User: What surface does the binder cover on this target, a TetR family transcriptional regulator from Actinomycetes?

Target: MTQPKPNDPDADPSPQPARTPNDPDADPSPQPTRRRAPSMSPEARRAMIVHVTLPLVAEYGAAVKTSQIAAAAGIGEATIFRVFKDKDELLEACIAEALRPDNVVEAIRAIPLEISLHERLHEAAAAMEAHMDRMGRVLGAMHASGFRSGPRNRSDASGQPHQRDDASGQPHQRDDASGQPRERGGRVAGIAATRAALAELFAPEQPALRLPADQLAGVLLDLLFARSRRPDAGSEPICVASLIELFLHGAFDQAKPPAEFQGGA

Starting binder: SSSSEAEEAIYDVAFGIFFHGFDPEENPEDFKELIKVIFEEFDEDTRKEILEILRLFLNFMGFENPEELIKELEEGI

A model of the two together, with the target as the first chain:
Amino acid sequence: MTQPKPNDPDADPSPQPARTPNDPDADPSPQPTRRRAPSMSPEARRAMIVHVTLPLVAEYGAAVKTSQIAAAAGIGEATIFRVFKDKDELLEACIAEALRPDNVVEAIRAIPLEISLHERLHEAAAAMEAHMDRMGRVLGAMHASGFRSGPRNRSDASGQPHQRDDASGQPHQRDDASGQPRERGGRVAGIAATRAALAELFAPEQPALRLPADQLAGVLLDLLFARSRRPDAGSEPICVASLIELFLHGAFDQAKPPAEFQGGA
Amino acid sequence: SSSSEAEEAIYDVAFGIFFHGFDPEENPEDFKELIKVIFEEFDEDTRKEILEILRLFLNFMGFENPEELIKELEEGI
Repeated sequence: MTQPKPNDPDADPSPQPARTPNDPDADPSPQPTRRRAPSMSPEARRAMIVHVTLPLVAEYGAAVKTSQIAAAAGIGEATIFRVFKDKDELLEACIAEALRPDNVVEAIRAIPLEISLHERLHEAAAAMEAHMDRMGRVLGAMHASGFRSGPRNRSDASGQPHQRDDASGQPHQRDDASGQPRERGGRVAGIAATRAALAELFAPEQPALRLPADQLAGVLLDLLFARSRRPDAGSEPICVASLIELFLHGAFDQAKPPAEFQGGA
Repeated sequence: SSSSEAEEAIYDVAFGIFFHGFDPEENPEDFKELIKVIFEEFDEDTRKEILEILRLFLNFMGFENPEELIKELEEGI
């Protein structure tokens, strides 16, 4: 029954090697140091360390230890500090990554179009909820652990750099991030990309829709937002699956509903 | 109030910003009204917790002048 393992934490995006304990190569004799392996770029190493650290920050906030991070990443602590000035810079990168809207856009665009529209929209709503929940856990854990960040000083002094000085990395300043549309463009582009990705999920049903897919995506977002804001008046809000079902019964031309919405008569 | 309540409130704020364009720099009055509506459900201690977490959120999302916006919200609430 449970053939898919899409969100298994020990699966797909992780470099989980296939383990065969009977491999004759499992016991290599001690050898001289190997030839130089291709090095990971500093940017790729930062991203890997952030990815590994995010679950730890969601659990421990600022109390996470660099030894825990190093162990989880399979590297030494010194390697962490080759690409991060200090622990605070790493924690700030984790917060920024948890807040990035690109994560939800990528998740929506990975949804297979061959499943039903109801299933696609439900998975999209779940991806949005997971992103919001992760962000809330990271921010909550950082706050609860007493993380003391004053105003975000990434550009407090009109773009003054806070780059690393102790690594071989060159100082790099995002000139397009200092109040220019590029910086706001990241937020705006992420918002627009999310709505576009949601609208793309309607593509197989386009000939049967009552309204353009982009308008239907906007209406669904409005409903999901209103649902998330509903105060608890002593009853549970409608579940997301039922909300999507009600929405879809109005989304199709009455003369040409898909077969899956011609329910049990 | 609990941090769980503050996290749910931040979920609603973030949803409005990410998916409805409640950008506090583009539509500050609409954003402040959203916050006031959300705050009606919570006591003063929870509201303070929400504002502290919102400060982190606004700062790391790259909004300009997050401290000024937080001060306005503290004074208006």

Expert: It covers a largely hydrophobic, helical surface, including the target's Leu99, Met132, Leu139 and Phe225, with Arg187 and Arg229 at the edges. The binder's first and third helices make most of the contact. Every structure and binding effect here is computed, not measured.

User: Each round builds on the best design so far, the parent. What does tyrosine in place of the binder's Phe63 do?

Expert: It is predicted to strengthen binding, and is carried forward. Both rings rest against the target's Arg187, so the contacts leave the gain unexplained, though a hydroxyl may suit this polar edge.

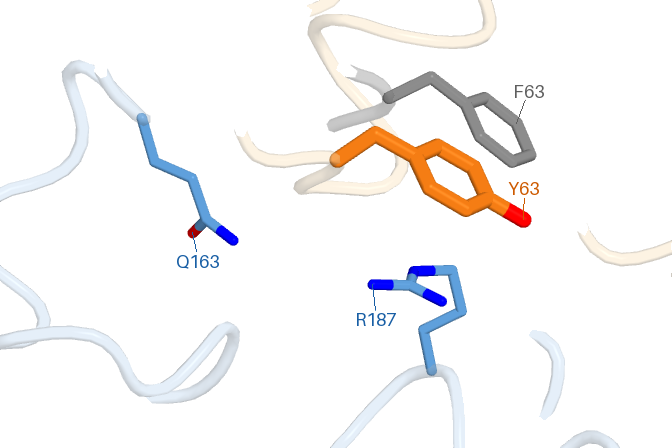
Tyrosine in place of Phe63 near the target's Gln163 and Arg187, with the old side chain gray, the new orange and target residues blue. Each close-up shows one of several predicted models, with close polar atoms joined by dashes; the text counts only contacts that most of the models share.

User: And leucine in place of His20, with methionine in place of Leu56?

Expert: Predicted binding is improved, and both swaps join the parent. Leu20 gives up histidine's hydrogen bond to the target's Asp222 and lies against Leu221 and Phe225. Met56 keeps the contact with the target's His143 and adds Leu139 and Met142. Better hydrophobic packing probably helps, but either swap could be responsible.

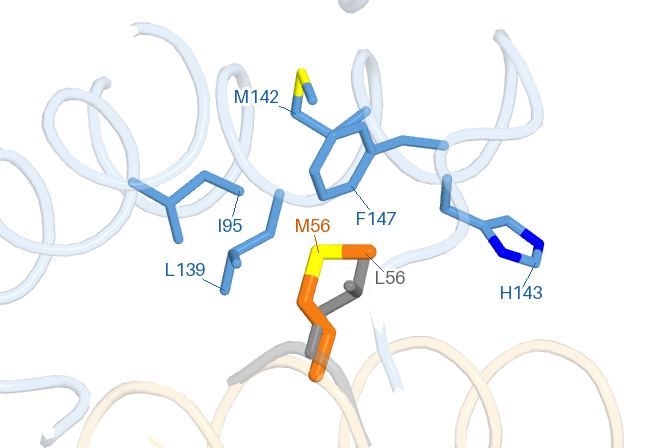
Methionine in place of Leu56, with the target's Leu139, Met142 and His143.

User: What about phenylalanine in place of Tyr11 and valine in place of Phe15?

Expert: The pair is predicted to weaken binding, so the parent stays. Phe11 shifts from the target's Ser228 toward Glu129 and Asp133. Val15 loses the ring's contacts with the target's Met128, Leu221 and Leu224. An underfilled pocket is the likelier cause, though neither swap is isolated.

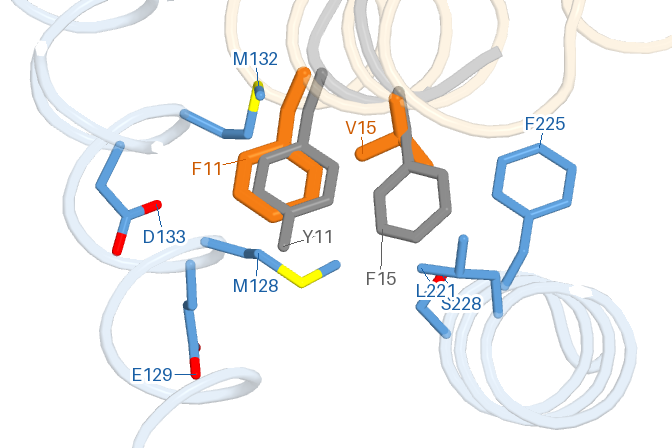
Phenylalanine in place of Tyr11 and valine in place of Phe15, near the target's Met128, Met132 and Phe225.

User: Aspartate in place of Asn59, and isoleucine in place of Phe60?

Expert: Predicted binding is essentially unchanged, and neither is kept. Asn59 only grazes the target, whereas Asp59 hydrogen-bonds to its Ser149 and the Gly150 backbone. Ile60 still meets the target's Glu92 and Ile95, adding Ala96 and Leu99. New contacts need not bring a net gain.

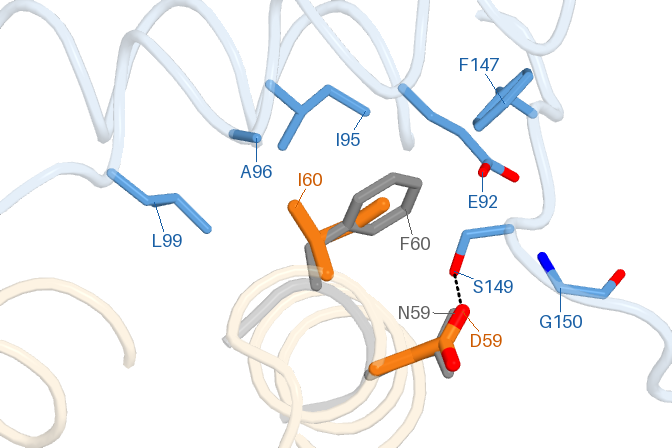
Aspartate in place of Asn59 and isoleucine in place of Phe60, with the target's Ile95, Ser149 and Gly150.

User: How about methionine in place of Phe57 and tyrosine in place of Asn59?

Expert: The parent stands, with predicted binding about level. Met57 loses the target's Met135 but keeps Leu99 and Leu139, while Tyr59 leans on the target's Gly150 and Pro151. A flexible hydrophobic chain seems an adequate substitute for the ring.

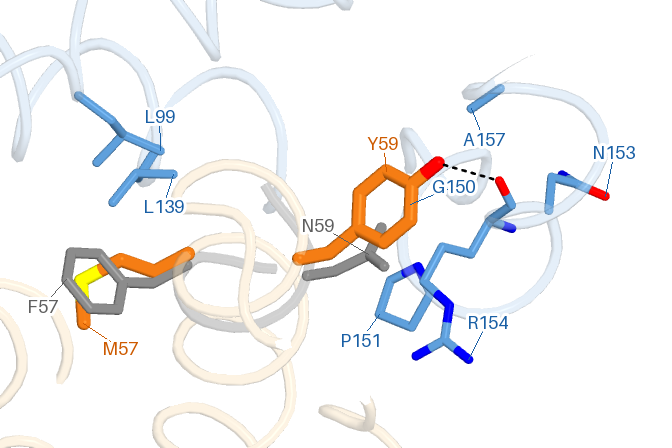
Methionine in place of Phe57 and tyrosine in place of Asn59, near the target's Leu99, Leu139 and Pro151.

User: Glutamine in place of Phe57, with leucine in place of Phe60?

Expert: Predicted binding is sharply reduced, and both are dropped. Gln57 touches the same target leucines as Met57, but puts a polar amide between them. Leu60 retains the target's Glu92 and Ile95. Burying the amide is plausibly the main cost, though Leu60 may contribute.

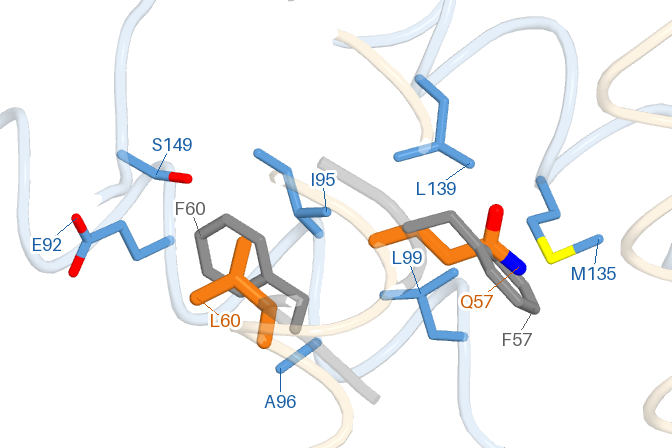
Glutamine in place of Phe57 and leucine in place of Phe60, with the target's Ile95, Leu99 and Leu139.

User: What does methionine in place of Tyr11 do alone?

Expert: It leaves predicted binding much the same and is not kept. Methionine stays on the target's Met132 and trades Ser228 for Asp133. The ring looks dispensable, which points further toward Val15 as the earlier problem.

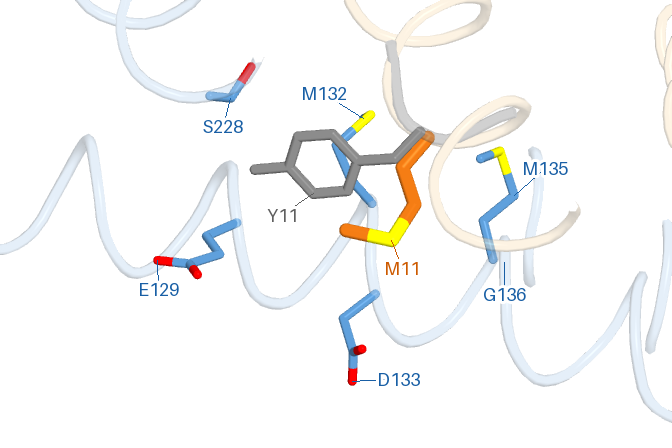
Methionine in place of Tyr11, beside the target's Met132, Asp133 and Ser228.

User: And lysine in place of Glu41?

Expert: Predicted binding hardly moves, so Glu41 stays. Its salt bridge from the second helix to the target's Arg229 disappears, and lysine merely brushes Arg229 and Arg230. That bridge apparently contributes little.

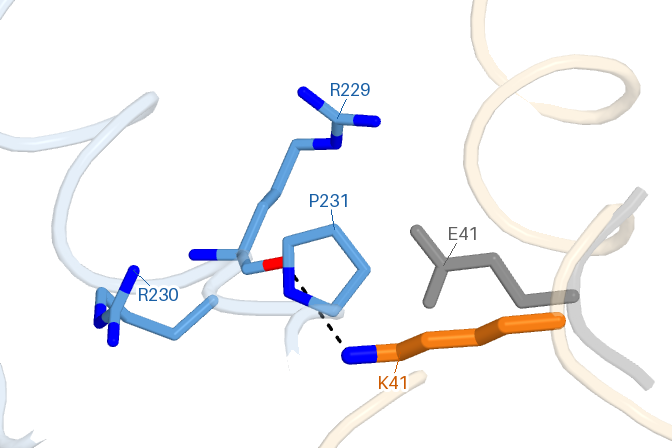
Lysine in place of Glu41, near the target's Arg229 and Arg230.

User: Tyrosine in place of Phe15, plus aspartate in place of Glu52?

Expert: Predicted binding is unchanged, as is the parent. Tyr15 preserves the ring's packing and hydrogen-bonds to the backbone of the target's Leu221. Asp52 still touches the target's His143 but loses glutamate's hydrogen bond. The effects may be small or may cancel.

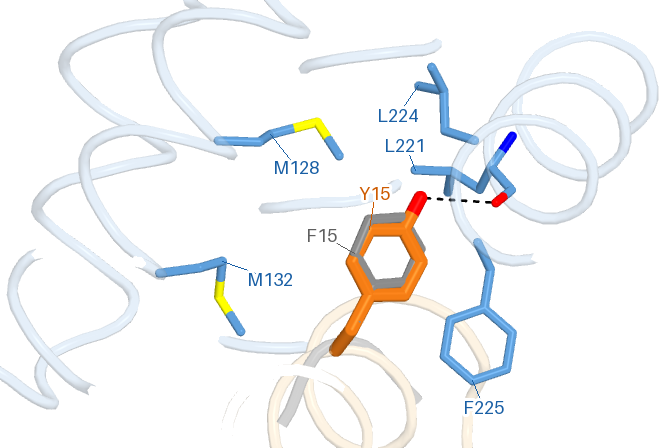
Tyrosine in place of Phe15, among the target's Met128, Leu221, Leu224 and Phe225.

User: What about aspartate in place of Glu41?

Expert: This makes no real difference to predicted binding and is left behind. The shorter acid still forms the salt bridge with the target's Arg229.

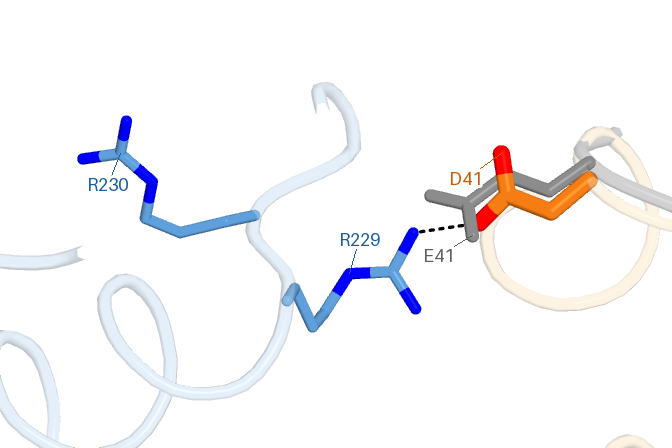
Aspartate in place of Glu41, with the target's Arg229 and Arg230.

User: Tyrosine in place of Phe15, now with arginine in place of Glu41?

Expert: Predicted binding holds steady, and neither is adopted. Tyr15 again bonds to the target's Leu221 backbone, while Arg41 replaces the salt bridge with a like charge near the target's Arg229. Position 41 appears indifferent to charge.

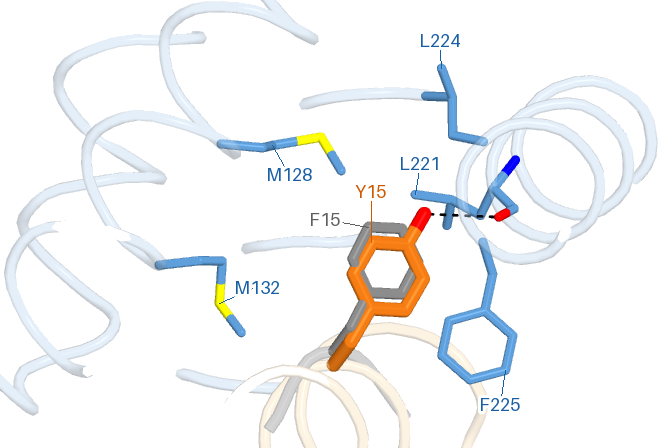
Tyrosine in place of Phe15, beside the target's Met128, Leu221 and Phe225.

User: Isoleucine in place of Asp12, and tyrosine in place of Phe42?

Expert: The parent remains, since predicted binding is similar. Ile12 still packs against the target's Phe225 and Arg229, without aspartate's hydrogen bond to Ser228 or salt bridge to Arg229. Tyr42 reaches the target's Arg230, where phenylalanine has no stable contact. Polar bonds at this edge seem replaceable.

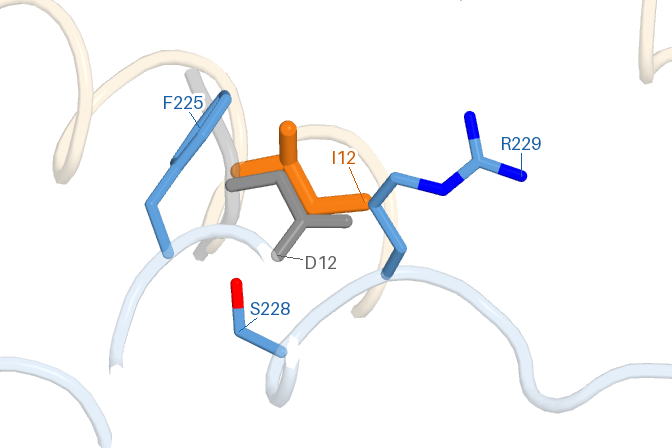
Isoleucine in place of Asp12, with the target's Phe225, Ser228 and Arg229.

User: Methionine in place of Phe18, with tyrosine in place of Ile53?

Expert: Neither is kept, as predicted binding is about the same. Met18 moves from the target's Met132, Met135 and Ile191 to Pro101 and His131. Tyr53 keeps the target's Leu139 and His143 and adds Gly140. Both sites seem to accept different shapes.

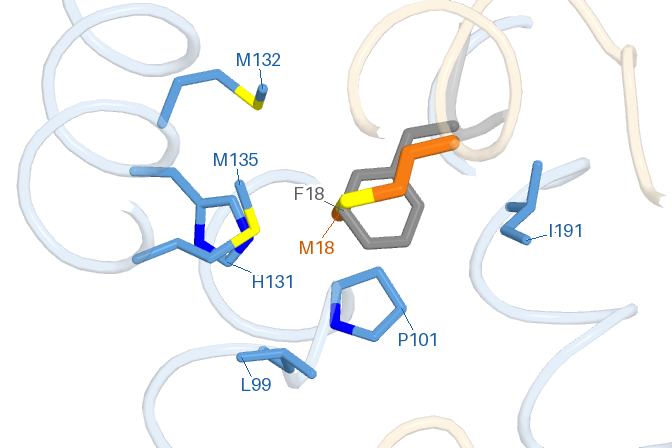
Methionine in place of Phe18, near the target's Pro101, His131 and Met135.

User: And lysine in place of Met61?

Expert: That is predicted to weaken binding, so Met61 stays. Lysine retains the contacts with the target's Leu99 and Arg187, including a backbone hydrogen bond, but brings positive charge close to Arg182. Repulsion, or the cost of a charge against leucine, could explain the loss.

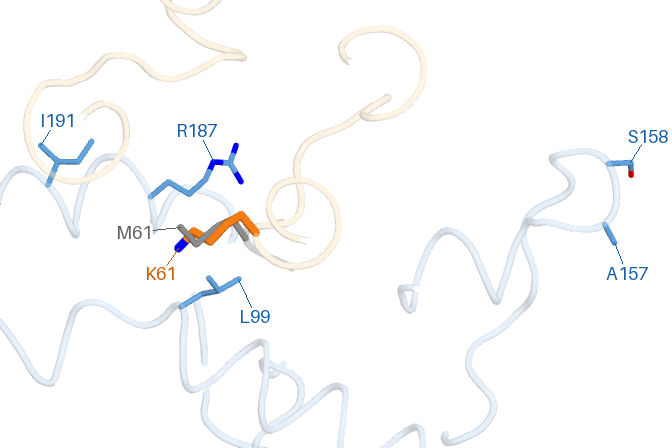
Lysine in place of Met61, with the target's Leu99 and Arg187.

User: Tyrosine in place of Phe18, and isoleucine in place of Glu25?

Expert: Predicted binding is unchanged, and the parent carries on. Tyr18 adds hydrogen bonds to the target's His131 and Leu99 backbone. Ile25, in a loop, forfeits salt bridges to the target's Arg184 and Arg187. A gain may be offsetting a loss.

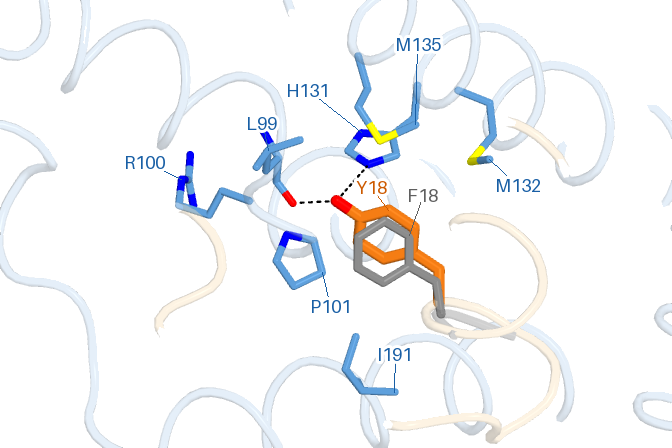
Tyrosine in place of Phe18, beside the target's Leu99, His131 and Met135.

User: Lysine in place of Tyr11, with valine in place of Asn59?

Expert: Together they are predicted to strengthen binding, and both enter the parent. Lys11 keeps tyrosine's contact with the target's Met132 and forms a salt bridge with Asp133. Val59 makes no lasting target contact. Since uncharged Met11 reaches Asp133 without benefit, the bridge is a plausible cause, though Val59 cannot be excluded.

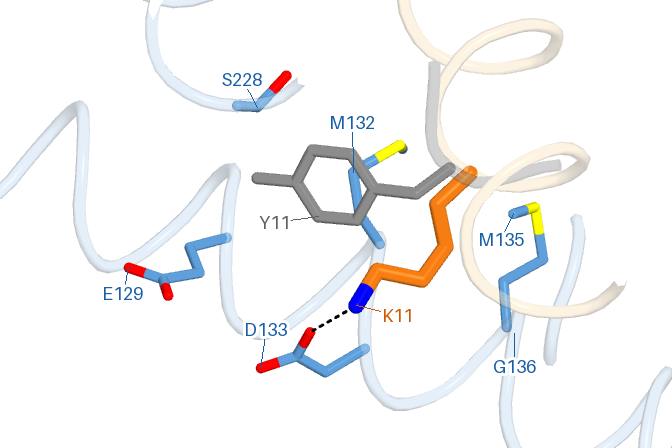
Lysine in place of Tyr11, with the target's Met132, Asp133 and Gly136.

User: Glutamine in place of Phe18, and glutamate in place of Gly62?

Expert: Predicted binding stays level, and neither is retained. Gln18 leaves the target's Met132 but hydrogen-bonds to His131 and the Leu99 backbone. Glu62 preserves the backbone bond to the target's Arg187 and touches Arg174. Unlike Gln57, this amide finds polar partners, perhaps explaining the tolerance.

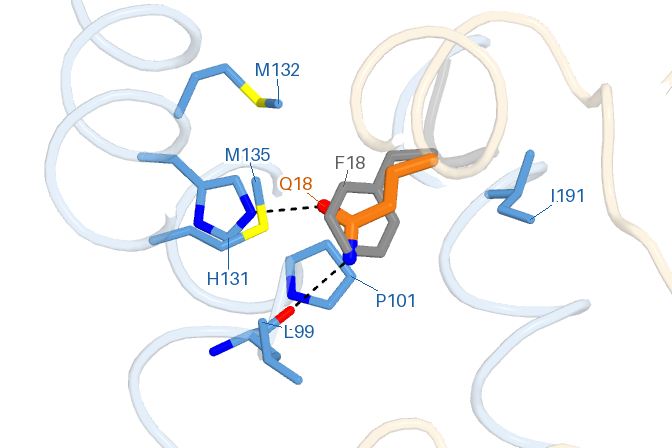
Glutamine in place of Phe18, near the target's Leu99, Pro101 and His131.

User: Which design comes out best?

Expert: The one carrying Lys11, Leu20, Met56, Val59 and Tyr63. Its predicted binding is greatly improved over the start, with a confidently modelled interface.

Final binder: SSSSEAEEAIKDVAFGIFFLGFDPEENPEDFKELIKVIFEEFDEDTRKEILEILRMFLVFMGYENPEELIKELEEGI

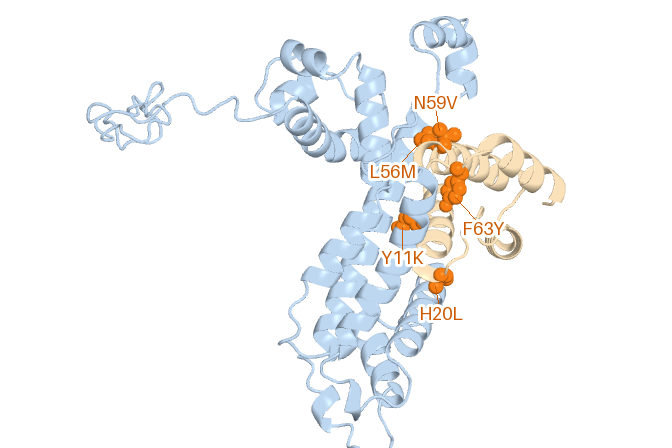
The whole final complex, with the target pale blue, the binder pale orange and changed side chains as orange spheres.

User: What does this target want from a binder?

Expert: The predictions favor a hydrophobic core on two binder helices. On the first, that means an aromatic ring at 15 and leucine at 20 against the target's Leu221 and Phe225, alongside Phe19, which packs extensively but is never varied. On the third, it means methionine at 56 and nonpolar side chains at 57, 60 and 61, covering the target's Ile95, Leu99 and Leu139.

Around that core, they favor lysine at 11 facing the target's Asp133 and tyrosine at 63 against Arg187, while binder positions 12, 18, 41 and 59 look permissive. They argue against positive charge at 61 and, less certainly because these come from paired swaps, a small side chain at 15 or a polar one at 57.